User: The target is a DUF2019 domain-containing protein from Eubacteriales.

Target sequence: MEQVQRLIEEFITACMRLQESEEAGDYKTTNLQYDKLKKIRANLRTIGKHAFEEIIPLISNENIYVRYNAAFSIIPIEPEKARNTLNEIANSRGIIAFTSKMTLQEWDNGNLKFD

Starting binder: MKLSKKARKEVEKSYKESNGITVQAFREDKNGEQTPFAFRLSSKDMPLERVIKYAERALQYLHEEELEDEEEQ

Computed backbone of the complex, before any changes:
Amino acid sequence: MEQVQRLIEEFITACMRLQESEEAGDYKTTNLQYDKLKKIRANLRTIGKHAFEEIIPLISNENIYVRYNAAFSIIPIEPEKARNTLNEIANSRGIIAFTSKMTLQEWDNGNLKFD
Amino acid sequence: MKLSKKARKEVEKSYKESNGITVQAFREDKNGEQTPFAFRLSSKDMPLERVIKYAERALQYLHEEELEDEEEQ
């Protein structure tokens, strides 16, 4: 359980770094953090289904980038919760709201790619 | 809104260097200078032309938010 909690903390940290890099236009750091999120998801899946499901509560995190990335991550297992969260973010402000709008559009078009 | 020539070149560079679909968005300042944001779409393979269109949509979106904020003050 400590391994799972560490991975969830790393997930949150990576999302906050994404907020910084996206606002700075630092696409190389943005790419690195998204790769880190992919590795965290893979590690949680390796531990087990129960470990990956620990991402679900993050859709209620105080940080909007954490909420967005958690919602995106759980689309394959909790699509209704993911869609509701992405819609809420899409109705907010800033580039993350635009990103959520485009994610919903690509999802509806069958264009999303899941790891 | 259209990307400046400088902003378009930055999008093209990021597109070539990205291992995923990172779309650079831009914000236009009061001097007309477009400064970059970056955001990522996890989408199936996306051609550069579509990436450019998304960056221009993001620019327009952020511009419209700025106008709304000014009207509310």
């Amino acid at each position: 359980m400590e391994q799972v909690q560490r991975l969830i903390e790393e997930f949150i940290t990576a999302c906050m770094r994404l907020q910084e890099s996206e606002e700075a236009g630092d696409y190389k750091t943005t790419n690195l953090q998204y790769d880190k999120l992919k590795k965290i998801r893979a590690n949680l899946r390796t531990i087990g289904k129960h470990a990956f499901e620990e991402i679900i509560p993050l859709i209620s995190n105080e940080n909007i980038y954490v909420r967005y990335n958690a919602a995106f991550s759980i689309i394959p297992i909790e699509p209704e919760k993911a869609r509701n969260t992405l819609n809420e973010i899409a109705n907010s402000r800033g580039i993350i709201a635009f990103t959520s709008k485009m994610t919903l559009q690509e999802w509806d078009n069958g264009n999303l790619k899941f790891d | 809104m259209k990307l400046s020539k400088k902003a378009r070149k930055e999008v093209e560079k990021s597109y070539k260097e990205s291992n995923g679909i990172t779309v650079q968005a831009f914000r236009e300042d009061k001097n007309g200078e477009q400064t970059p944001f970056a955001f990522r779409l996890s989408s199936k393979d996306m051609p550069l032309e579509r990436v450019i269109k998304y960056a221009e949509r993001a620019l327009q979106y952020l511009h419209e938010e700025e106008l709304e904020d000014e009207e509310e003050q």

All structures and binding changes here are computed predictions, not measurements.

Is the binder mutation pair A25→Y/Y61→R expected to increase affinity for the target?

Advisor: No; a decrease is expected compared with the starting design. Tyrosine on the first strand reaches target I95 and F98, and arginine on the second helix keeps the old tyrosine's contact with F98. However, binder S14 and E17 lose target Y27. Neither mutation can be blamed individually.

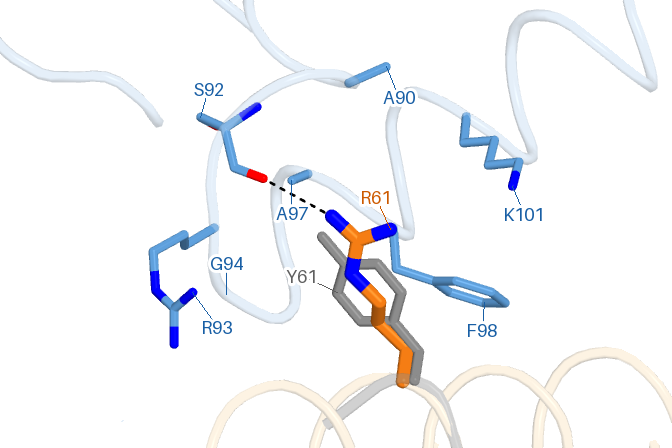
Y61→R near target F98 and K101, with the old side chain gray, the new one orange and target residues blue. Throughout, dashed lines are the polar contacts of just the one model drawn; the text goes by what most predictions agree on, which may be fewer bonds.

User: Before I order R40→N/R50→T, is it predicted to hurt binding?

Advisor: Yes, predicted binding suffers badly. On the second strand, asparagine still touches target Y34 but lacks the arginine's hydrogen bond to N31. On the second helix, threonine cannot keep the salt bridge to target E106. Either loss could matter.

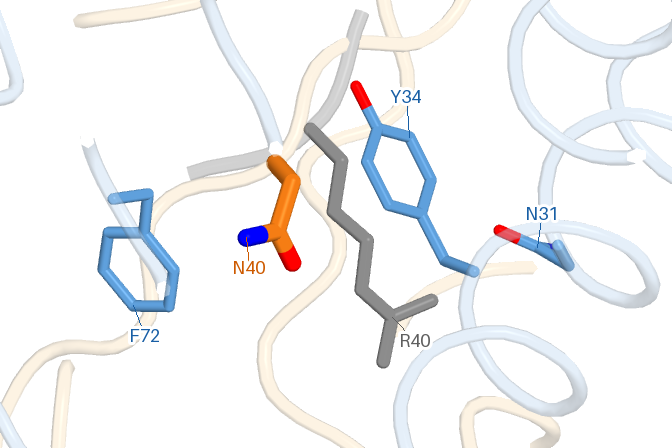
R40→N with target N31, Y34 and F72.

User: State whether R40→K/L41→D looks favourable or unfavourable for binding.

Advisor: Strongly unfavourable, as modelled. Lysine keeps target Y34 but drops the hydrogen bond to N31. Aspartate in the loop trades leucine's nonpolar contact with target M102 for a salt bridge to K38. Binder A38 also loses its backbone pairing with target E22.

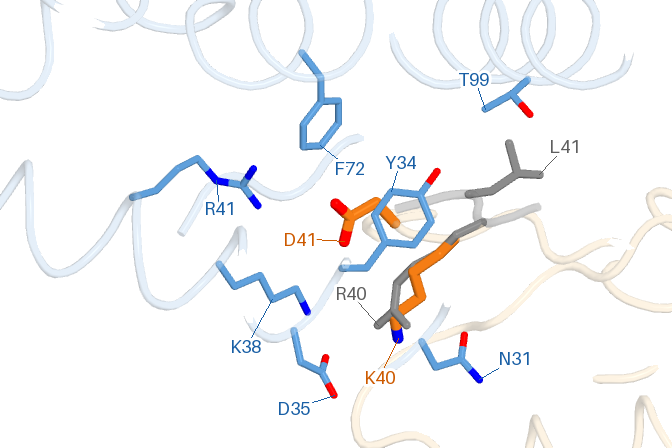
R40→K/L41→D near target N31, Y34 and K38.

User: Is F39→E/L41→E expected to increase affinity?

Advisor: No; a large decrease is expected, and the binder cannot be placed reliably. The second strand's F39 lay against target I95, F98 and T99, and L41 against M102. Two charges probably suit this largely nonpolar surface poorly.

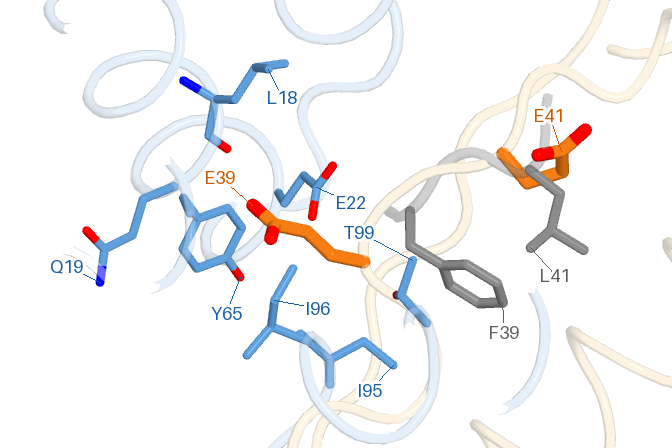
F39→E/L41→E laid onto the earlier pose, near target E22, I95 and T99.

User: Would R40→F hurt binding in the model?

Advisor: Yes, severely, with no trustworthy pose. Phenylalanine cannot make arginine's hydrogen bond to target N31, which may matter in this design, but there are no dependable new contacts to explain the result.

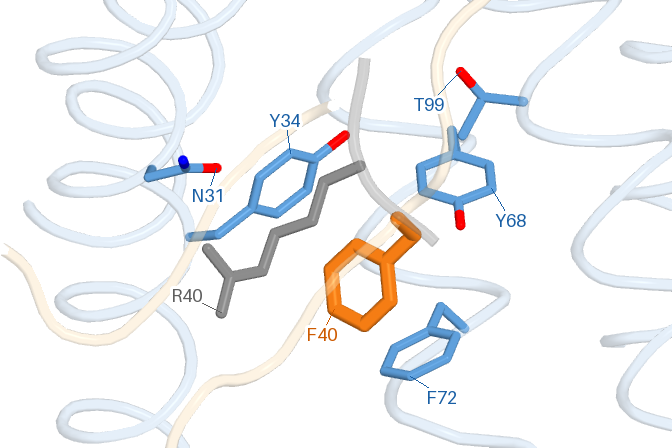
R40→F with target N31, Y34 and F72.

User: Does Y61→Q look favourable or unfavourable?

Advisor: Favourable, by prediction. Glutamine keeps the tyrosine's contact with target F98 and adds a hydrogen bond to K101, plausibly suiting the border between nonpolar and charged surface. This becomes the best design so far, and the next candidate builds on it.

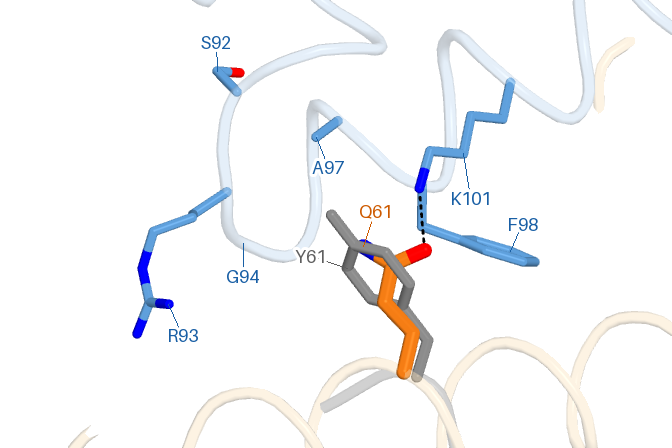
Y61→Q beside target F98 and K101.

User: Is T22→M/R40→K expected to raise affinity?

Advisor: No; a steep drop is expected, with the binder's position left uncertain. In the best design so far, the first strand's T22 rests on target Y27 and T30, while R40 lies against target Y34 and F72, near the like-charged R41. Methionine may be too long, but lysine could equally be responsible.

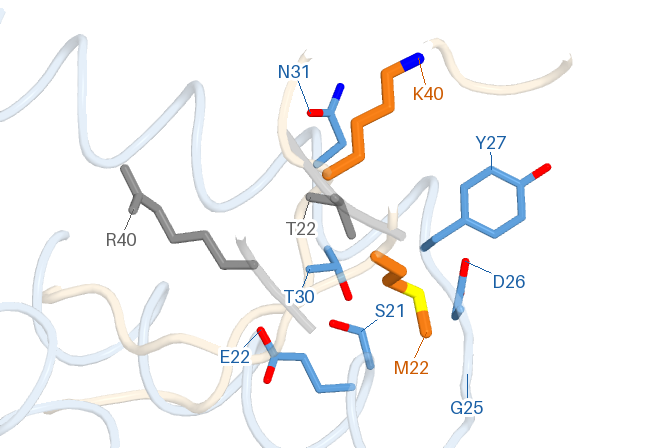
T22→M/R40→K laid onto the earlier pose, near target Y27, T30 and N31.

User: Before T22→V/F39→L goes on the order sheet, is it predicted to hurt?

Advisor: No, it is predicted to help. Valine, shaped like threonine but nonpolar, keeps target Y27 and T30 and adds N31. Leucine retains phenylalanine's contacts with target F98 and M102. A snugger fit is plausible, though the credit cannot be divided. Both mutations join the best design so far.

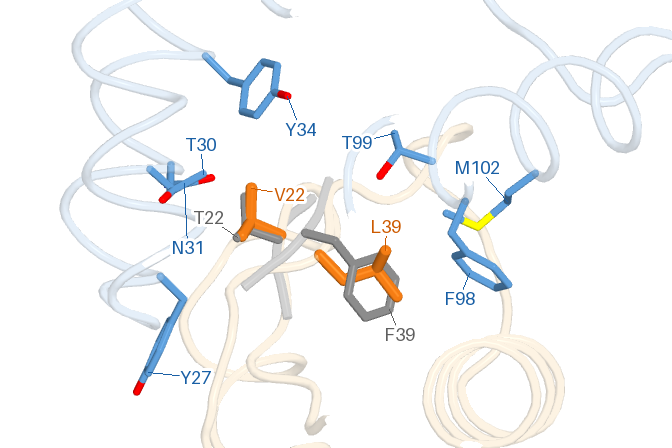
T22→V/F39→L with target Y27, T30, F98 and M102.

User: Is F37→K/R57→G favourable or unfavourable in the model?

Advisor: Very unfavourable. Lysine on the second strand gives up phenylalanine's contact with target I95 and only grazes E22 through G25. Glycine loses arginine's hydrogen bond to target Q105 and most of its contact with F98, and may also loosen the second helix.

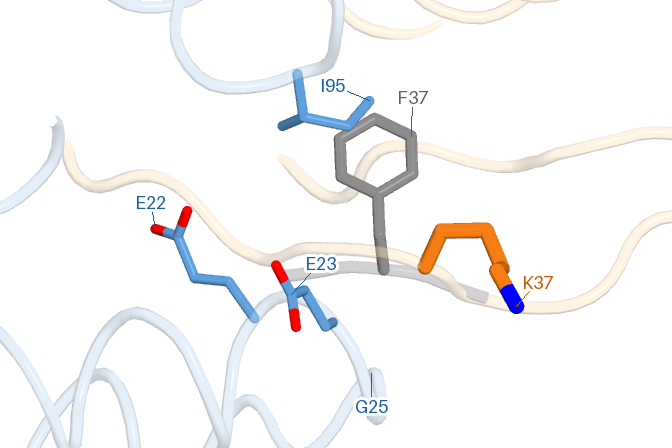
F37→K near target E22, E23 and I95.

User: Should R27→H/A38→Y be expected to increase affinity?

Advisor: No; a large decrease is expected. Histidine on the first strand loses the hydrogen bond to target E23's backbone. Tyrosine gains one to target N31, but alanine's backbone pairing with target E22 disappears. The larger ring may push the strand away.

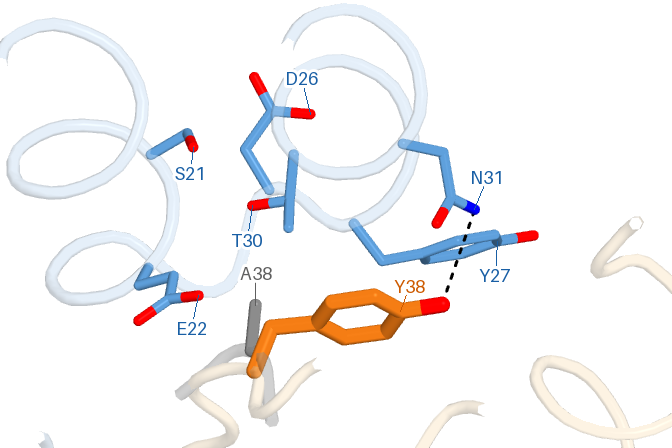
A38→Y among target E22, Y27, T30 and N31.

User: Is Q24→K predicted to hurt binding?

Advisor: No, the prediction is essentially neutral. Glutamine and lysine both lean on target Y27 from the first strand, so the added charge seems to matter little. The mutation is not kept.

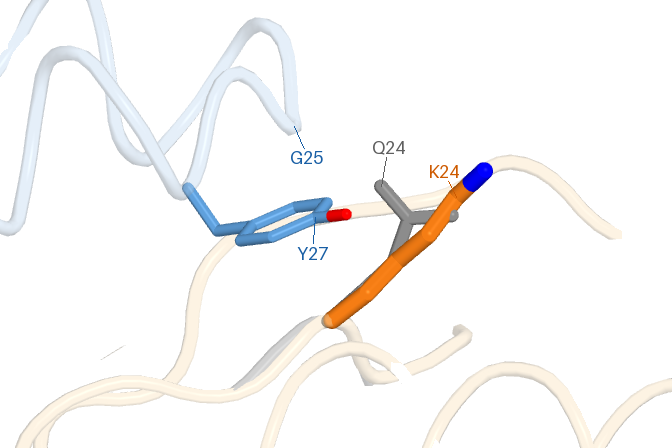
Q24→K beside target G25 and Y27.

User: State whether Q24→K/S42→P looks favourable or unfavourable.

Advisor: Favourable, as computed. Lysine again touches target Y27. In the loop, proline gives up serine's hydrogen bonds to target T103 but keeps touching T103 and E106 and adds M102 and L112. Binder S43 gains a hydrogen bond to E106. Since Q24→K alone looks neutral, proline probably drives the gain, perhaps by filling nonpolar space and stiffening the loop. Both are carried forward.

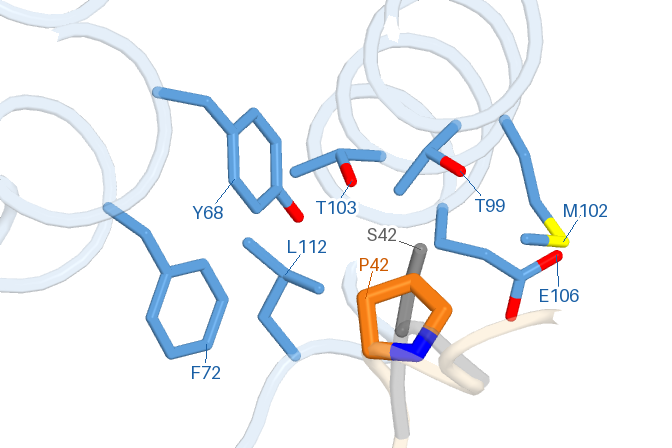
S42→P among target M102, T103, E106 and L112.

User: Is S43→N/R50→E expected to increase affinity?

Advisor: No; a sharp decrease is expected. Asparagine keeps the loop's hydrogen bond to target E106 but loses N111. Glutamate removes the salt bridge to E106 and might be repelled by it. Binder L39 also loses target M102.

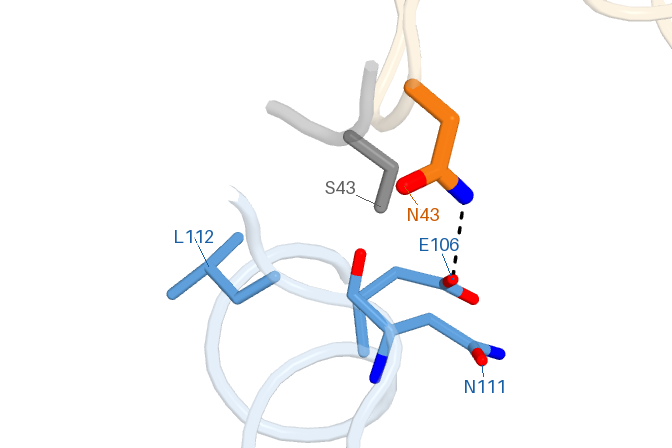
S43→N with target E106, N111 and L112.

User: Before I order S18→T/S43→N, does the model say it hurts?

Advisor: No, predicted binding is about the same. Threonine on the first helix settles against target Y27 and N31, where serine only brushed N31. Asparagine keeps target E106 and N111 and adds L112. The extra contacts bring no clear benefit, and neither mutation is kept.

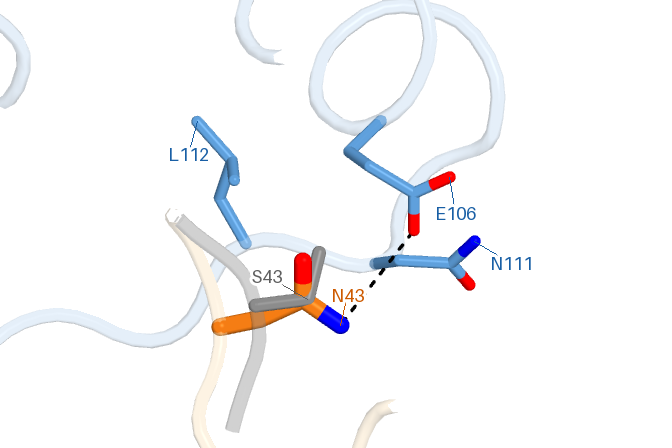
S43→N near target E106, N111 and L112.

User: Does R40→F/R50→E look favourable or unfavourable?

Advisor: Neither; it looks neutral and is not adopted. Phenylalanine keeps target Y34 and F72, swaps arginine's hydrogen bond to Y68 for packing, and adds T99, while glutamate loses the salt bridge to target E106. R40→F is predicted to be very damaging in the starting design, so its effect seems to depend on the other residues present.

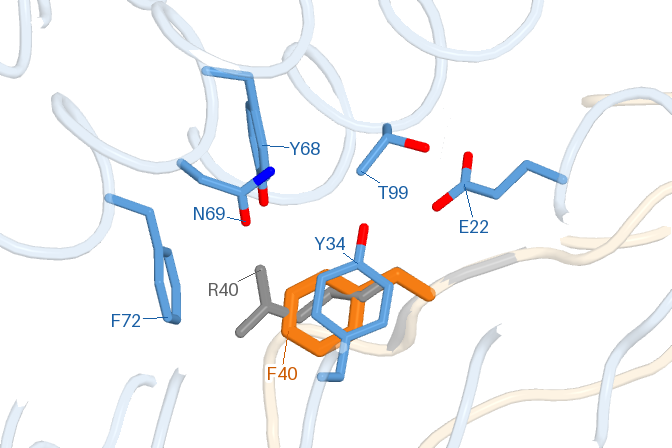
R40→F among target Y34, Y68, F72 and T99.

User: Is S43→N alone expected to increase affinity?

Advisor: No; no change is expected. Asparagine touches target L112 in place of serine's contacts with E106 and N111, suggesting that this hydrogen bond to E106 is dispensable. Serine stays.

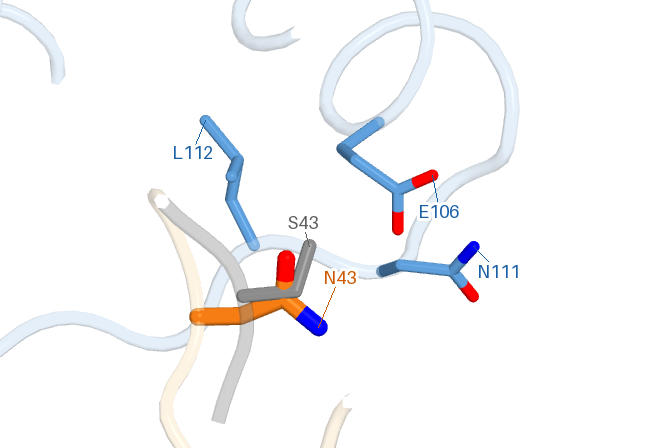
S43→N alone, with target E106, N111 and L112.

User: Is R50→E alone predicted to hurt binding?

Advisor: Yes, greatly. The salt bridge to target E106 goes, as do binder contacts with target E23, G25 and M102. This probably accounts for the predicted drop with S43→N/R50→E. Yet the bridge is not always required: alongside R40→F the same mutation is tolerated, perhaps because the ring's packing compensates.

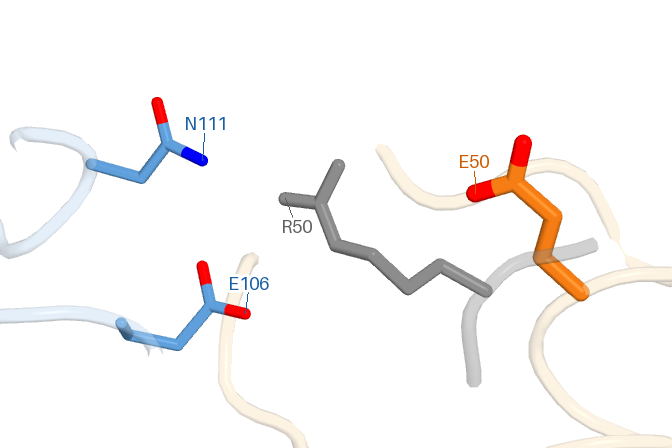
R50→E near target E106 and N111.

User: Is R40→F/S43→N modelled as favourable or unfavourable?

Advisor: Neither; it appears neutral. Phenylalanine again nestles among target Y34, Y68, F72 and T99 without arginine's hydrogen bond, and asparagine keeps serine's contacts with target E106 and N111. The ring offers no net gain even with binder R50 intact, so the best design so far stands.

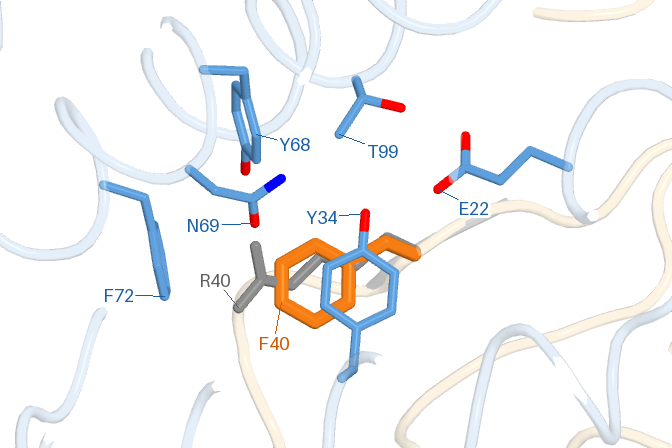
R40→F surrounded by target Y34, Y68, F72 and T99.

User: Is L39→W expected to increase affinity?

Advisor: No; a large decrease is expected. Tryptophan keeps leucine's contacts with target F98 and M102 and adds a hydrogen bond to T99. However, binder R40 loses its hydrogen bond to target Y68, and P42 loses target L112, suggesting that the bulky ring displaces its neighbours.

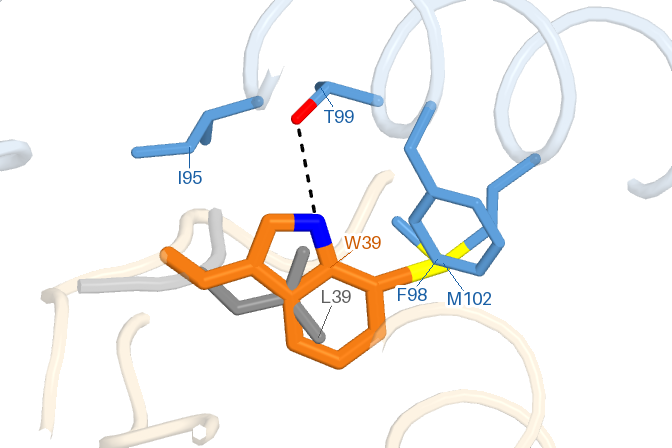
L39→W with target F98, T99 and M102.

User: Which design is best overall, and what does this target want?

Advisor: The best carries T22→V/Q24→K/F39→L/S42→P/Y61→Q. It is predicted to bind far better than the starting design, with a confidently modelled interface.

Final binder: MKLSKKARKEVEKSYKESNGIVVKAFREDKNGEQTPFALRLPSKDMPLERVIKYAERALQQLHEEELEDEEEQ

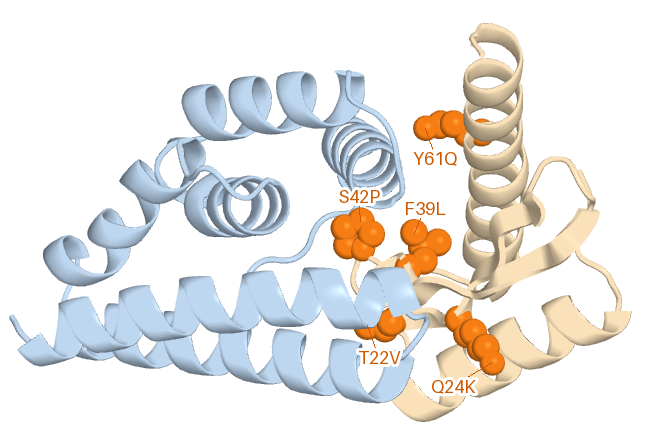
The final complex, with the target pale blue, the binder pale orange and side chains that differ from the start as orange spheres.

The predictions favour moderately sized nonpolar side chains at the centre: binder L39 against target F98 and M102, F37 against I95, P42 near M102 and L112, and V22 against Y27 and T30. They also favour a small residue at binder position 38, whose backbone pairs with target E22.

Around that centre, the favoured design places polar partners: binder Q61 for target K101, R57 for Q105, R50 and Y54 for E106, and E68 and D69 for R93. Several of these are never tested alone. Binder R40 is the safer choice against target Y34, Y68 and F72, since phenylalanine is tolerated only in the later design. Positions 24 and 43 accept the polar swaps tried.

The predictions argue against tryptophan at binder position 39 and generally against glutamate at 50. On evidence from paired mutations only, they also discourage charges at 37, 39 and 41, bulk at 22 and 38, and glycine at 57.